The starting design is an antibody Fv that lies across the helices of an outer membrane efflux protein from Pseudomonadota.

Target sequence: MPDAELQVAQNVWINYQGLKVSAENLRISLEIVESAQEAFDASESRYQKGVAAILEVITTQTALANAQQQRIQALAGWQNARIQLAASVGSLDLSTLH

Starting design: VH: EVQLQQSGVELVRAGSSVKMSCKASGYSFTKYAMNWVKQRPGQGLEWIGYNYPYKGEFAYNEKFKGKTTLTVDKSSSTAYMQLRSLTSEDSAVYFCARRGPYYDENYFLYWGQGTTLTVSS VL: DIQMTQIPSSLSASLGDRVSISCRASQDIGFGLNWYQQKPDGTIKLLIYFEVVGVSGVPSRFSGSGSGTDYSLTISNLEQEDIATYFCQQGKNNLATFGGGTKLEIK

Folding the sequences together gives this model.
């Protein structure tokens, strides 16, 4: 029984699951960025109207920055997962040729 | 609740110019490039170009260079597209569309309802 | 110049069918292949971005895939509301190119 073929097939399956998780993370991170943007825009409007303190604007700006960083990381994670899956599929093809 | 509200139907004579608008709400207008797309009756989508208000950056599809001018008014959160030297080939529906938030996110998540332009001789 | 070739240009299918629409890039476009739906009333919405990522609220029967420069949109369990024209789009280097579109009809 060729253990190498089983291991390559397991790696493909693992990388496929990783792609699915990274795609979900990418979808969720967009929702988070858009929600944080809305909160920041609302706090900025209230501050301009004199009904909110500057601390509210700074707090929502910080949450927006954190959300933006999460989005950047999710995009990089998805790109890496797609590269890893393509590589593992290539290894599977080579193992089945032997 | 991002919304892109476009100006209404335009009926214009050949040889003249038209300027149509796309008023944005529900997001930070300057942080996202506004894109424009043309669709002739019964045909596909054709990208025209973008204007990025924050950096004053723009680009045009080569086919539309010299035909179009893309501008913005930051104070009213409104993007504009001007078409000049109109011909019947310019009769189409024109959409505005907002791209994603960052570099490499060049997908159009939000679309205006379209402005129908009819060019008469 | 990146060209997007979309096949078929039109497609007729029955309710409940599984259909696939194919899109080929003339060169490497990186990771940013997107799919749009245009309803008969002319309204356009994004269905899938980054090849596989469904937009929030888009039914799971819409799925994307790709290999090399070949991409596809699959619609499972076709419903009456899926009558539309579908477009792929690449966005490399802040430019954009759409495929020619696939008009889907229910027979």
């Amino acid at each position: 029984m060729p253990d190498a073929e089983l291991q390559v097939a397991q790696n493909v399956w693992i990388n496929y699951q990783g792609l699915k998780v990274s795609a979900e993370n990418l979808r969720i991170s967009l929702e988070i960025v858009e929600s944080a943007q809305e909160a920041f825009d609302a706090s900025e409007s209230r501050y301009q109207k004199g009904v909110a303190a500057i601390l509210e604007v700074i707090t929502t700006q910080t949450a927006l920055a954190n959300a933006q960083q999460q989005r950047i990381q999710a995009l990089a994670g998805w790109q890496n997962a797609r590269i890893q899956l393509a590589a593992s599929v290539g290894s599977l093809d080579l193992s089945t040729l032997h | 609740e991002v919304q892109l509200q476009q100006s209404g139907v335009e009926l214009v004579r050949a040889g003249s110019s038209v300027k149509m608008s796309c008023k944005a709400s529900g997001y930070s207008f300057t942080k996202y490039a506004m894109n424009w797309v043309k669709q002739r009756p019964g045909q596909g989508l054709e990208w025209i170009g973008y204007n990025y208000p924050y950096k004053g950056e723009f680009a045009y599809n080569e086919k539309f260079k010299g035909k179009t001018t893309l501008t913005v008014d930051k104070s009213s959160s409104t993007a504009y597209m001007q078409l000049r030297s109109l011909t019947s080939e310019d009769s189409a529906v024109y959409f505005c569309a907002r791209r994603g938030p960052y570099y490499d996110e060049n997908y159009f998540l939000y679309w205006g309802q379209g402005t129908t332009l009819t060019v008469s001789s | 110049d990146i060209q997007m070739t979309q096949i078929p240009s039109s497609l007729s299918a029955s309710l409940g069918d599984r259909v696939s629409i194919s899109c080929r890039a003339s060169q490497d476009i990186g990771f940013g292949l997107n799919w749009y739906q245009q309803k008969p009333d002319g309204t356009i919405k994004l269905l899938i971005y980054f090849e596989v990522v469904g937009v929030s609220g888009v039914p799971s029967r819409f799925s994307g895939s790709g290999s090399g420069t070949d991409y596809s949109l699959t619609i499972s369990n076709l419903e009456q509301e899926d009558i539309a024209t579908y477009f792929c789009q690449q966005g490399k280097n802040n430019l954009a190119t759409f495929g020619g579109g696939t008009k889907l009809e229910i027979k």

Every structure and binding outcome here is computed, and none is measured. Numbering runs sequentially along each chain, without an antibody scheme.

Heavy-chain Arg98 and Glu105, both in CDR-H3, form salt bridges with target Glu34 and Arg71, respectively. Light-chain CDR-L2 covers a largely nonpolar patch around target Ala23, Leu26, Leu75 and Trp78, and light-chain Glu51 pairs with target Arg82. Each mutant is built from and compared with the parent sequence, meaning the best design so far.

## Mutant 1: heavy-chain Y102L, light-chain V52E

Heavy-chain Tyr102 rests against target Gln68 and Arg71, and light-chain Val52 against target Trp78. Relative to the parent sequence, these swaps are predicted to favor complex formation. Leu102 keeps the same partners, Glu52 hydrogen-bonds to target Trp78, and heavy-chain Tyr32 and Leu109 join the interface. The added polar contact may help, but neither swap can be credited alone. Both are carried forward.

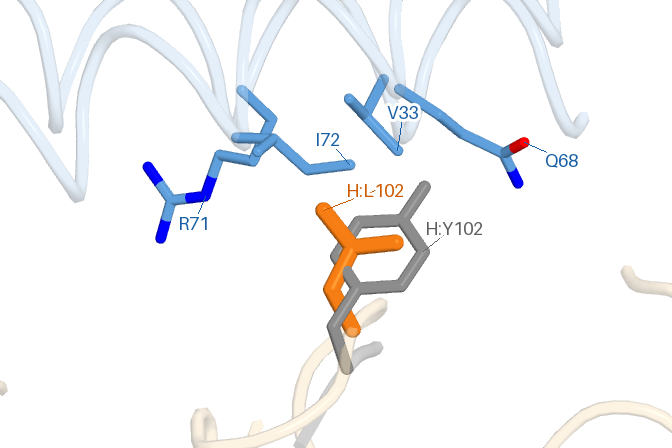
Heavy-chain Y102L beside target Gln68, Arg71 and Ile72, with the old side chain gray, the new one orange and target residues blue. Each close-up shows one of several predicted models, with close polar atoms joined by dashes; the discussion ignores those that don't recur across predictions.

## Mutant 2: heavy-chain E105Y

Heavy-chain Glu105 lies against target Arg71 in a salt bridge. If E105Y were made, predicted binding would be severely compromised. No reliable bound arrangement emerges, probably because a neutral ring cannot replace the charge pairing. The parent sequence stands.

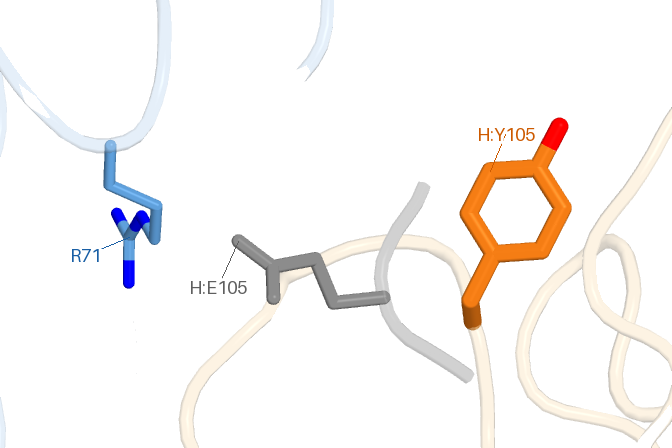
Heavy-chain E105Y beside target Arg71.

## Mutant 3: heavy-chain Y107I, light-chain N93T

Heavy-chain Tyr107 hydrogen-bonds to target Arg71, while light-chain Asn93 has no consistent partner. If Y107I and N93T are introduced, the computed verdict is a large impairment, so both are dropped. The binder's placement becomes uncertain. Isoleucine lacks tyrosine's hydroxyl, making Y107I the likelier cause, though it is not tested alone.

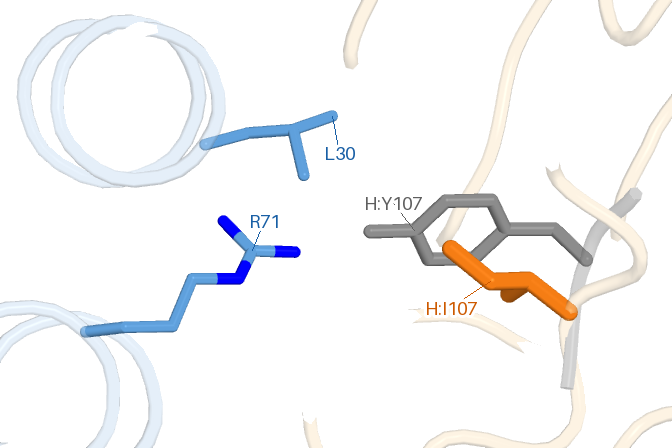
Heavy-chain Y107I near target Leu30 and Arg71.

## Mutant 4: light-chain G30S

The backbone of light-chain Gly30, in CDR-L1, hydrogen-bonds to target Arg82. With G30S, predicted binding goes down. Ser30 makes no lasting contact, and heavy-chain hydrogen bonds to target Gln37 and Glu38 disappear, although light-chain Gly54 gains one to target Arg27. Glycine, which stays, may allow a loop shape that serine resists.

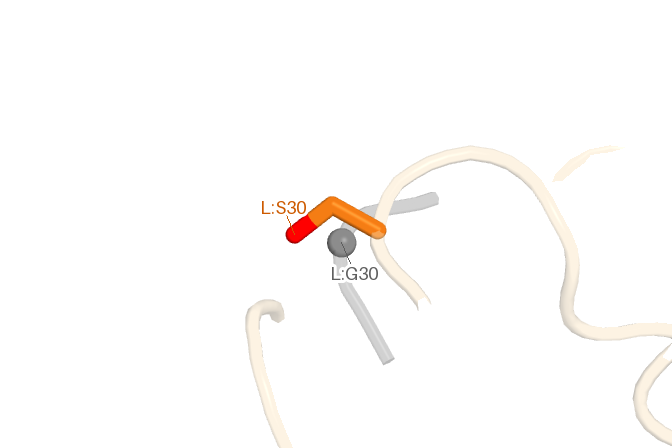
Light-chain G30S, with no target residue close enough to draw.

## Mutant 5: heavy-chain S28V

Heavy-chain Ser28, in CDR-H1, hydrogen-bonds to target Gln37. S28V makes modelled binding much weaker and is discarded. There is no dependable complex to inspect, but a branched side chain without a hydroxyl plausibly suits this polar spot poorly.

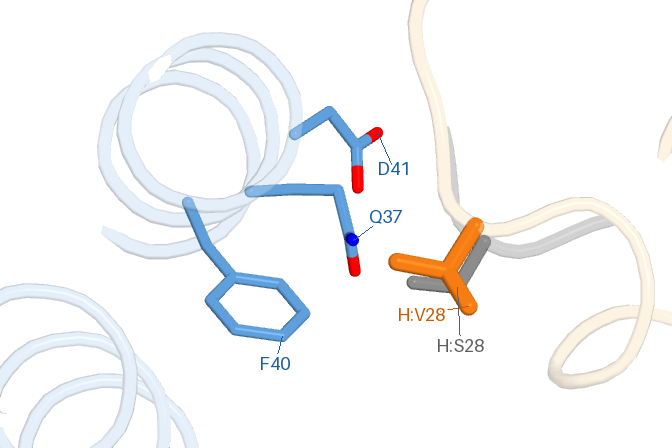
Heavy-chain S28V overlaid on the parent pose, near target Gln37, Phe40 and Asp41.

## Mutant 6: heavy-chain R98H, light-chain E52W

Heavy-chain Arg98 pairs with target Glu34, and light-chain Glu52 hydrogen-bonds to target Trp78. When the binder is modified through R98H and E52W, its predicted affinity falls sharply, and its position is unresolved. Shorter, mostly neutral histidine probably loses the salt bridge, while tryptophan may crowd CDR-L2. Either could be responsible, and neither is kept.

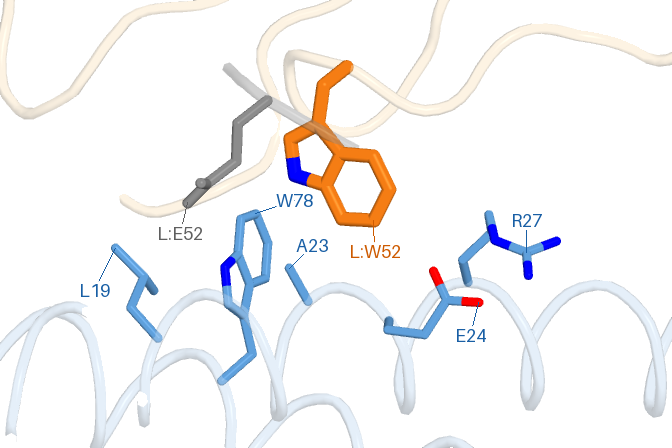
Light-chain E52W near target Leu19, Ala23, Arg27 and Trp78.

## Mutant 7: light-chain V53I

Light-chain Val53 nestles against target Ala23, Leu26 and Arg27. Relative to the parent sequence, V53I seems to favor complex formation in the prediction. Ile53 holds those contacts and also reaches target Trp78. Its extra carbon likely fills the nonpolar patch better, outweighing losses elsewhere, including a hydrogen bond from light-chain Tyr49 to the backbone of target Leu26. V53I joins the parent sequence.

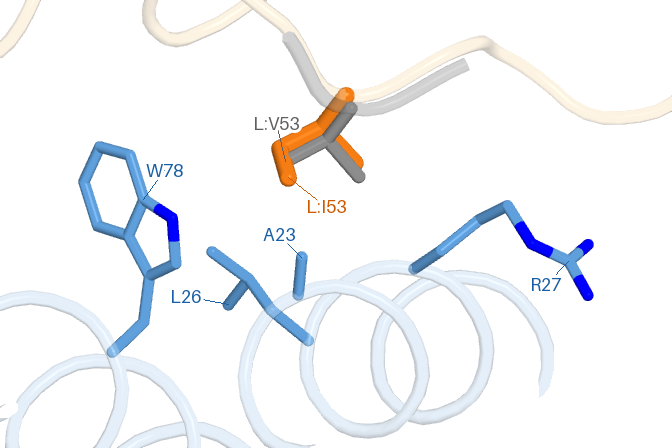
Light-chain V53I among target Ala23, Leu26, Arg27 and Trp78.

## Mutant 8: heavy-chain R98H and L102F

Heavy-chain Arg98 bridges to target Glu34, and heavy-chain Leu102 touches target Gln68, Arg71 and Ile72. If R98H and L102F were made, binding would be expected to suffer badly, so both are set aside. The complex cannot be modelled with confidence. R98H recurs from mutant 6, which casts suspicion on it, although phenylalanine's bulk could also matter.

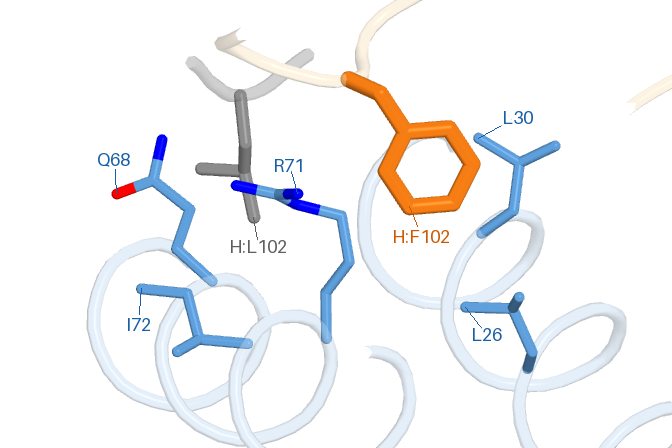
Heavy-chain L102F near target Leu30, Gln68, Arg71 and Ile72.

## Mutant 9: heavy-chain E105Y, light-chain Y49Q

Heavy-chain Glu105 pairs with target Arg71. Light-chain Tyr49, a framework residue, hydrogen-bonds to that arginine and lies against it and target Leu30. With E105Y and Y49Q introduced, the predicted verdict is severe impairment. Tyr105 finds no stable partner, Gln49 only grazes target Leu30, and heavy-chain Pro101 loses that leucine. E105Y was damaging alone, so the share due to Y49Q is unknown. Neither is retained.

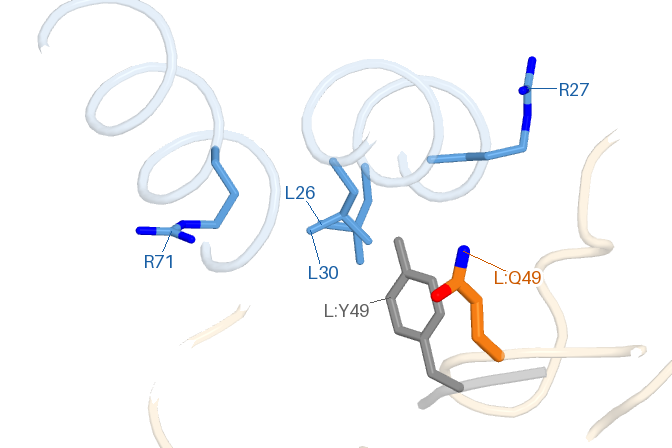
Light-chain Y49Q near target Leu26, Arg27, Leu30 and Arg71.

## Mutant 10: light-chain Y49E and E51Y

Light-chain Tyr49 spans target Leu30 and Arg71, while light-chain Glu51 pairs with target Arg82. With Y49E and E51Y, computed binding goes far down, leaving no trustworthy pose. One swap would put a charge beside a leucine and the other would remove a salt bridge, so both may contribute. The parent sequence is unchanged.

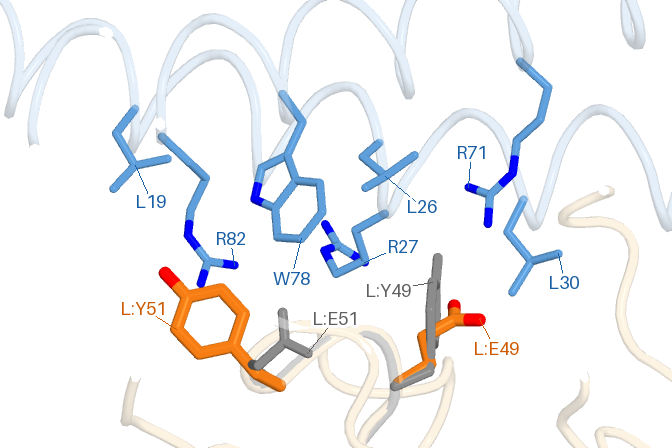
Light-chain Y49E and E51Y overlaid on the parent pose, near target Leu30, Arg71, Trp78 and Arg82.

## Mutant 11: heavy-chain L102R, light-chain F50N

Heavy-chain Leu102 meets target Gln68, Arg71 and Ile72, and light-chain Phe50 covers target Leu75 and Trp78. Together, L102R and F50N make predicted binding weaker and are rejected. Arg102 retains only target Ile72, and Asn50 only target Trp78. Repulsion from target Arg71 and reduced nonpolar burial are both plausible causes.

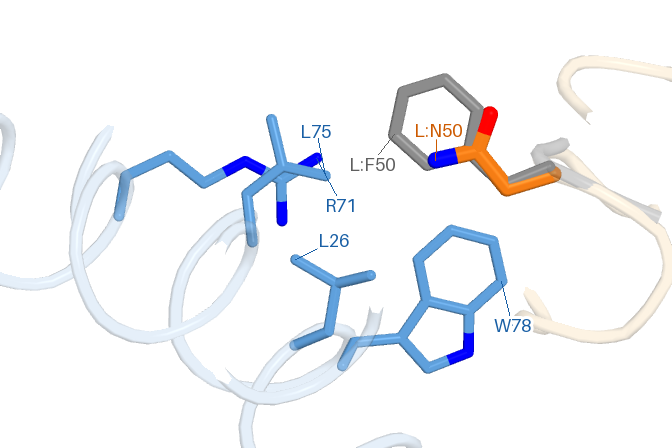
Light-chain F50N near target Leu26, Leu75 and Trp78.

## Mutant 12: light-chain F31Y and Y49F

Light-chain Phe31 leans on target Trp78, Gln79 and Arg82, and light-chain Tyr49 hydrogen-bonds to target Arg71. Through F31Y and Y49F, the binder gains one hydroxyl and loses another, and its modelled affinity falls. Tyr31 hydrogen-bonds to target Gln79 but leaves Arg82, while Phe49 keeps only target Leu30. The new bond may not repay the lost arginine contacts, though the effects cannot be separated. Both swaps are dropped.

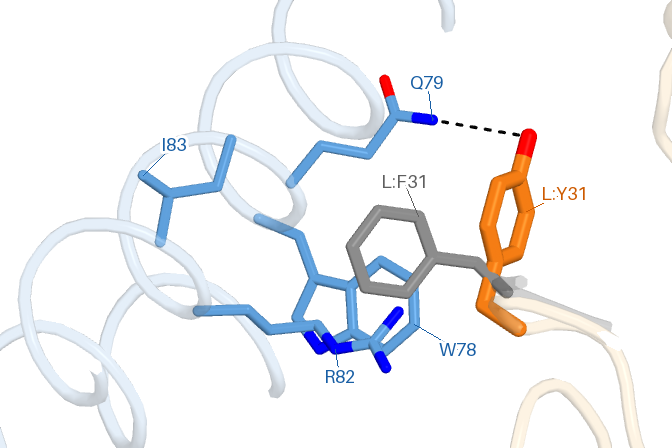
Light-chain F31Y beside target Trp78, Gln79, Arg82 and Ile83.

## Mutant 13: heavy-chain S28A and Y107T

Heavy-chain Ser28 and Tyr107 hydrogen-bond to target Gln37 and Arg71, respectively. Relative to the parent sequence, S28A with Y107T is predicted to strongly disfavor complex formation, and no clear binding mode appears. Alanine has no hydroxyl and threonine's probably falls short, so both bonds may be lost. Neither swap advances.

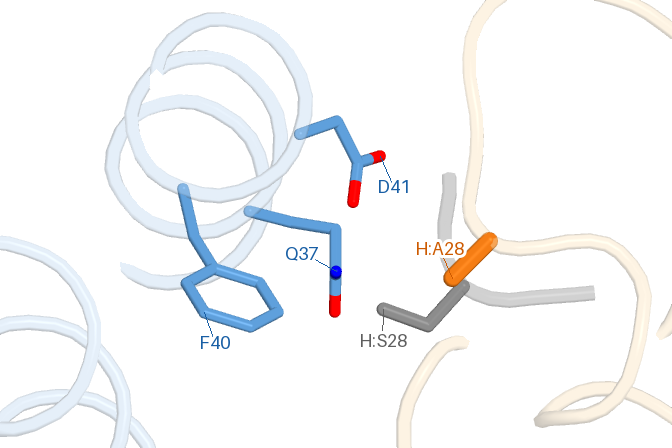
Heavy-chain S28A near target Gln37, Phe40 and Asp41.

## Mutant 14: heavy-chain Y32F and Y103P

Heavy-chain Tyr32 touches and hydrogen-bonds to target Gln37, whereas heavy-chain Tyr103 has no regular target contact. If Y32F and Y103P were made, predicted binding would be improved. Phe32 stays against the glutamine without the hydrogen bond, and Pro103 gains no partner, so the contacts do not explain the gain. Proline might stiffen CDR-H3 in a useful shape, but neither swap is isolated. Both enter the parent sequence.

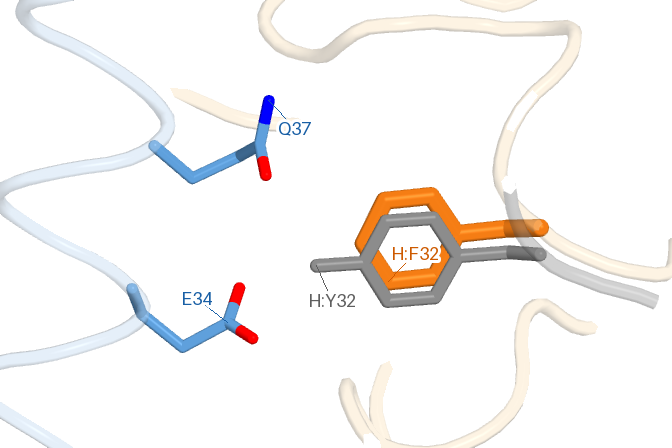
Heavy-chain Y32F beside target Glu34 and Gln37.

## Mutant 15: light-chain E51V

Light-chain Glu51 forms the salt bridge to target Arg82. If E51V is introduced, the computed verdict is a major impairment, with no convincing placement of the binder. Valine, like tyrosine in mutant 10, is uncharged, which suggests that this position needs its negative charge. Glu51 stays.

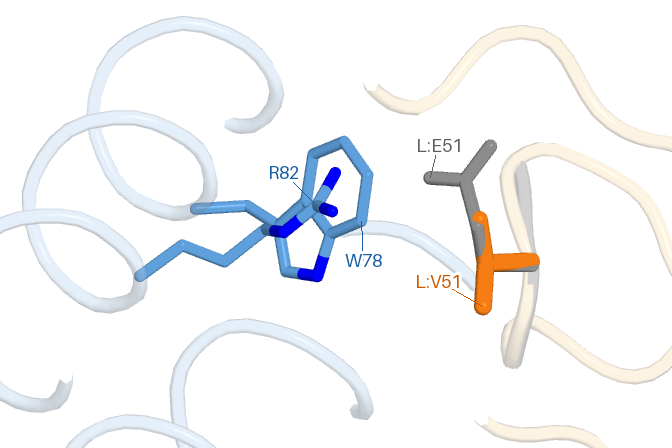
Light-chain E51V overlaid on the parent pose, near target Trp78 and Arg82.

## Mutant 16: heavy-chain S28V, light-chain E51V

Heavy-chain Ser28 bonds to target Gln37, and light-chain Glu51 to target Arg82. With S28V and E51V together, expected binding drops steeply, and the pose is again uncertain. Each swap was harmful alone, presumably by removing a polar anchor, and neither rescues the other. The pair is discarded.

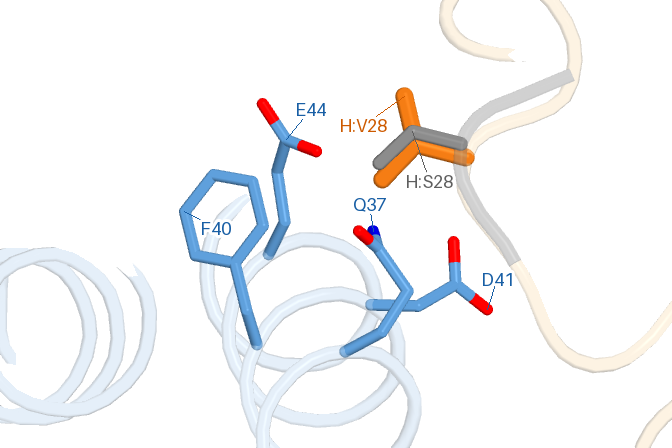
Heavy-chain S28V overlaid on the parent pose, near target Gln37, Phe40, Asp41 and Glu44.

## Mutant 17: light-chain G54S

Light-chain Gly54 just brushes target Arg27. G54S makes predicted binding essentially no different. Ser54 has the same marginal contact, suggesting room for a small side chain but little for it to do. The parent sequence keeps glycine.

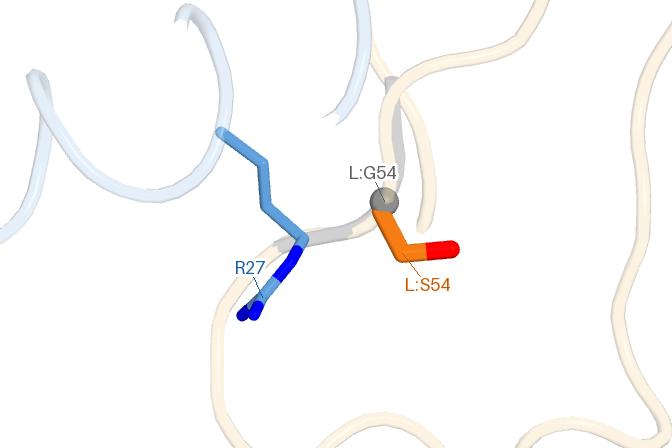
Light-chain G54S near target Arg27.

## Mutant 18: heavy-chain L102K

Heavy-chain Leu102 now sits against target Gln68 and Arg71. When the binder is modified through L102K, its computed affinity falls. Lys102 touches target Ile72 instead, and heavy-chain Glu105 loses its close packing with target Arg71. As with arginine in mutant 11, a positive charge here is probably repelled by that target residue. Leucine is retained.

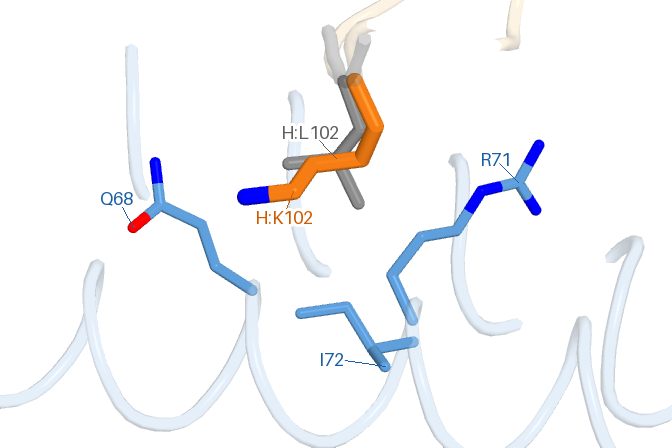
Heavy-chain L102K beside target Gln68, Arg71 and Ile72.

## The resulting design

The best design carries heavy-chain Y32F, Y102L and Y103P with light-chain V52E and V53I. It is predicted to bind far better than the starting design, and its interface is modelled with confidence.

Final design: VH: EVQLQQSGVELVRAGSSVKMSCKASGYSFTKFAMNWVKQRPGQGLEWIGYNYPYKGEFAYNEKFKGKTTLTVDKSSSTAYMQLRSLTSEDSAVYFCARRGPLPDENYFLYWGQGTTLTVSS VL: DIQMTQIPSSLSASLGDRVSISCRASQDIGFGLNWYQQKPDGTIKLLIYFEEIGVSGVPSRFSGSGSGTDYSLTISNLEQEDIATYFCQQGKNNLATFGGGTKLEIK

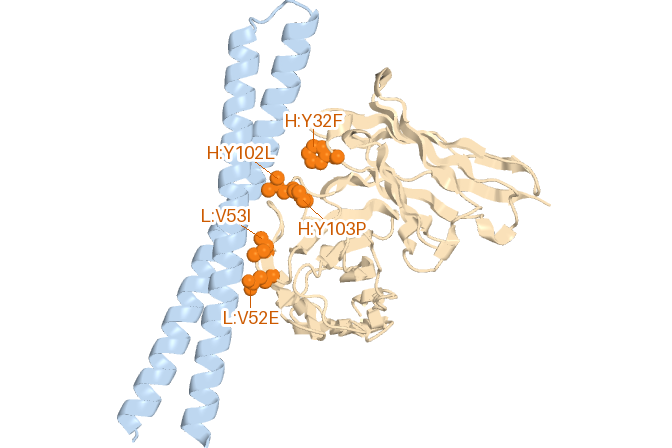
The whole final complex, with the target pale blue, the binder pale orange and side chains that differ from the start as orange spheres.

The predictions favor a binder that answers the target's charges. The clearest cases are the acidic side chains of heavy-chain Glu105, facing target Arg71, and light-chain Glu51, facing target Arg82. A small hydroxyl-bearing residue, heavy-chain Ser28, suits target Gln37. Paired swaps also support, less directly, heavy-chain Arg98 opposite target Glu34, and heavy-chain Tyr107 and light-chain Tyr49 as hydrogen-bond partners for target Arg71.

Around target Leu26 and Trp78, the predictions favor close nonpolar packing, with isoleucine preferred to valine at light-chain 53, alongside light-chain Phe31 and Phe50. Heavy-chain Leu102 with light-chain Glu52, and heavy-chain Phe32 with Pro103, are supported only as pairs. The changes to avoid are neutralizing the salt bridges, stripping the hydroxyls around target Arg71, and placing valine at heavy-chain 28, serine at light-chain 30 or a positive charge at heavy-chain 102.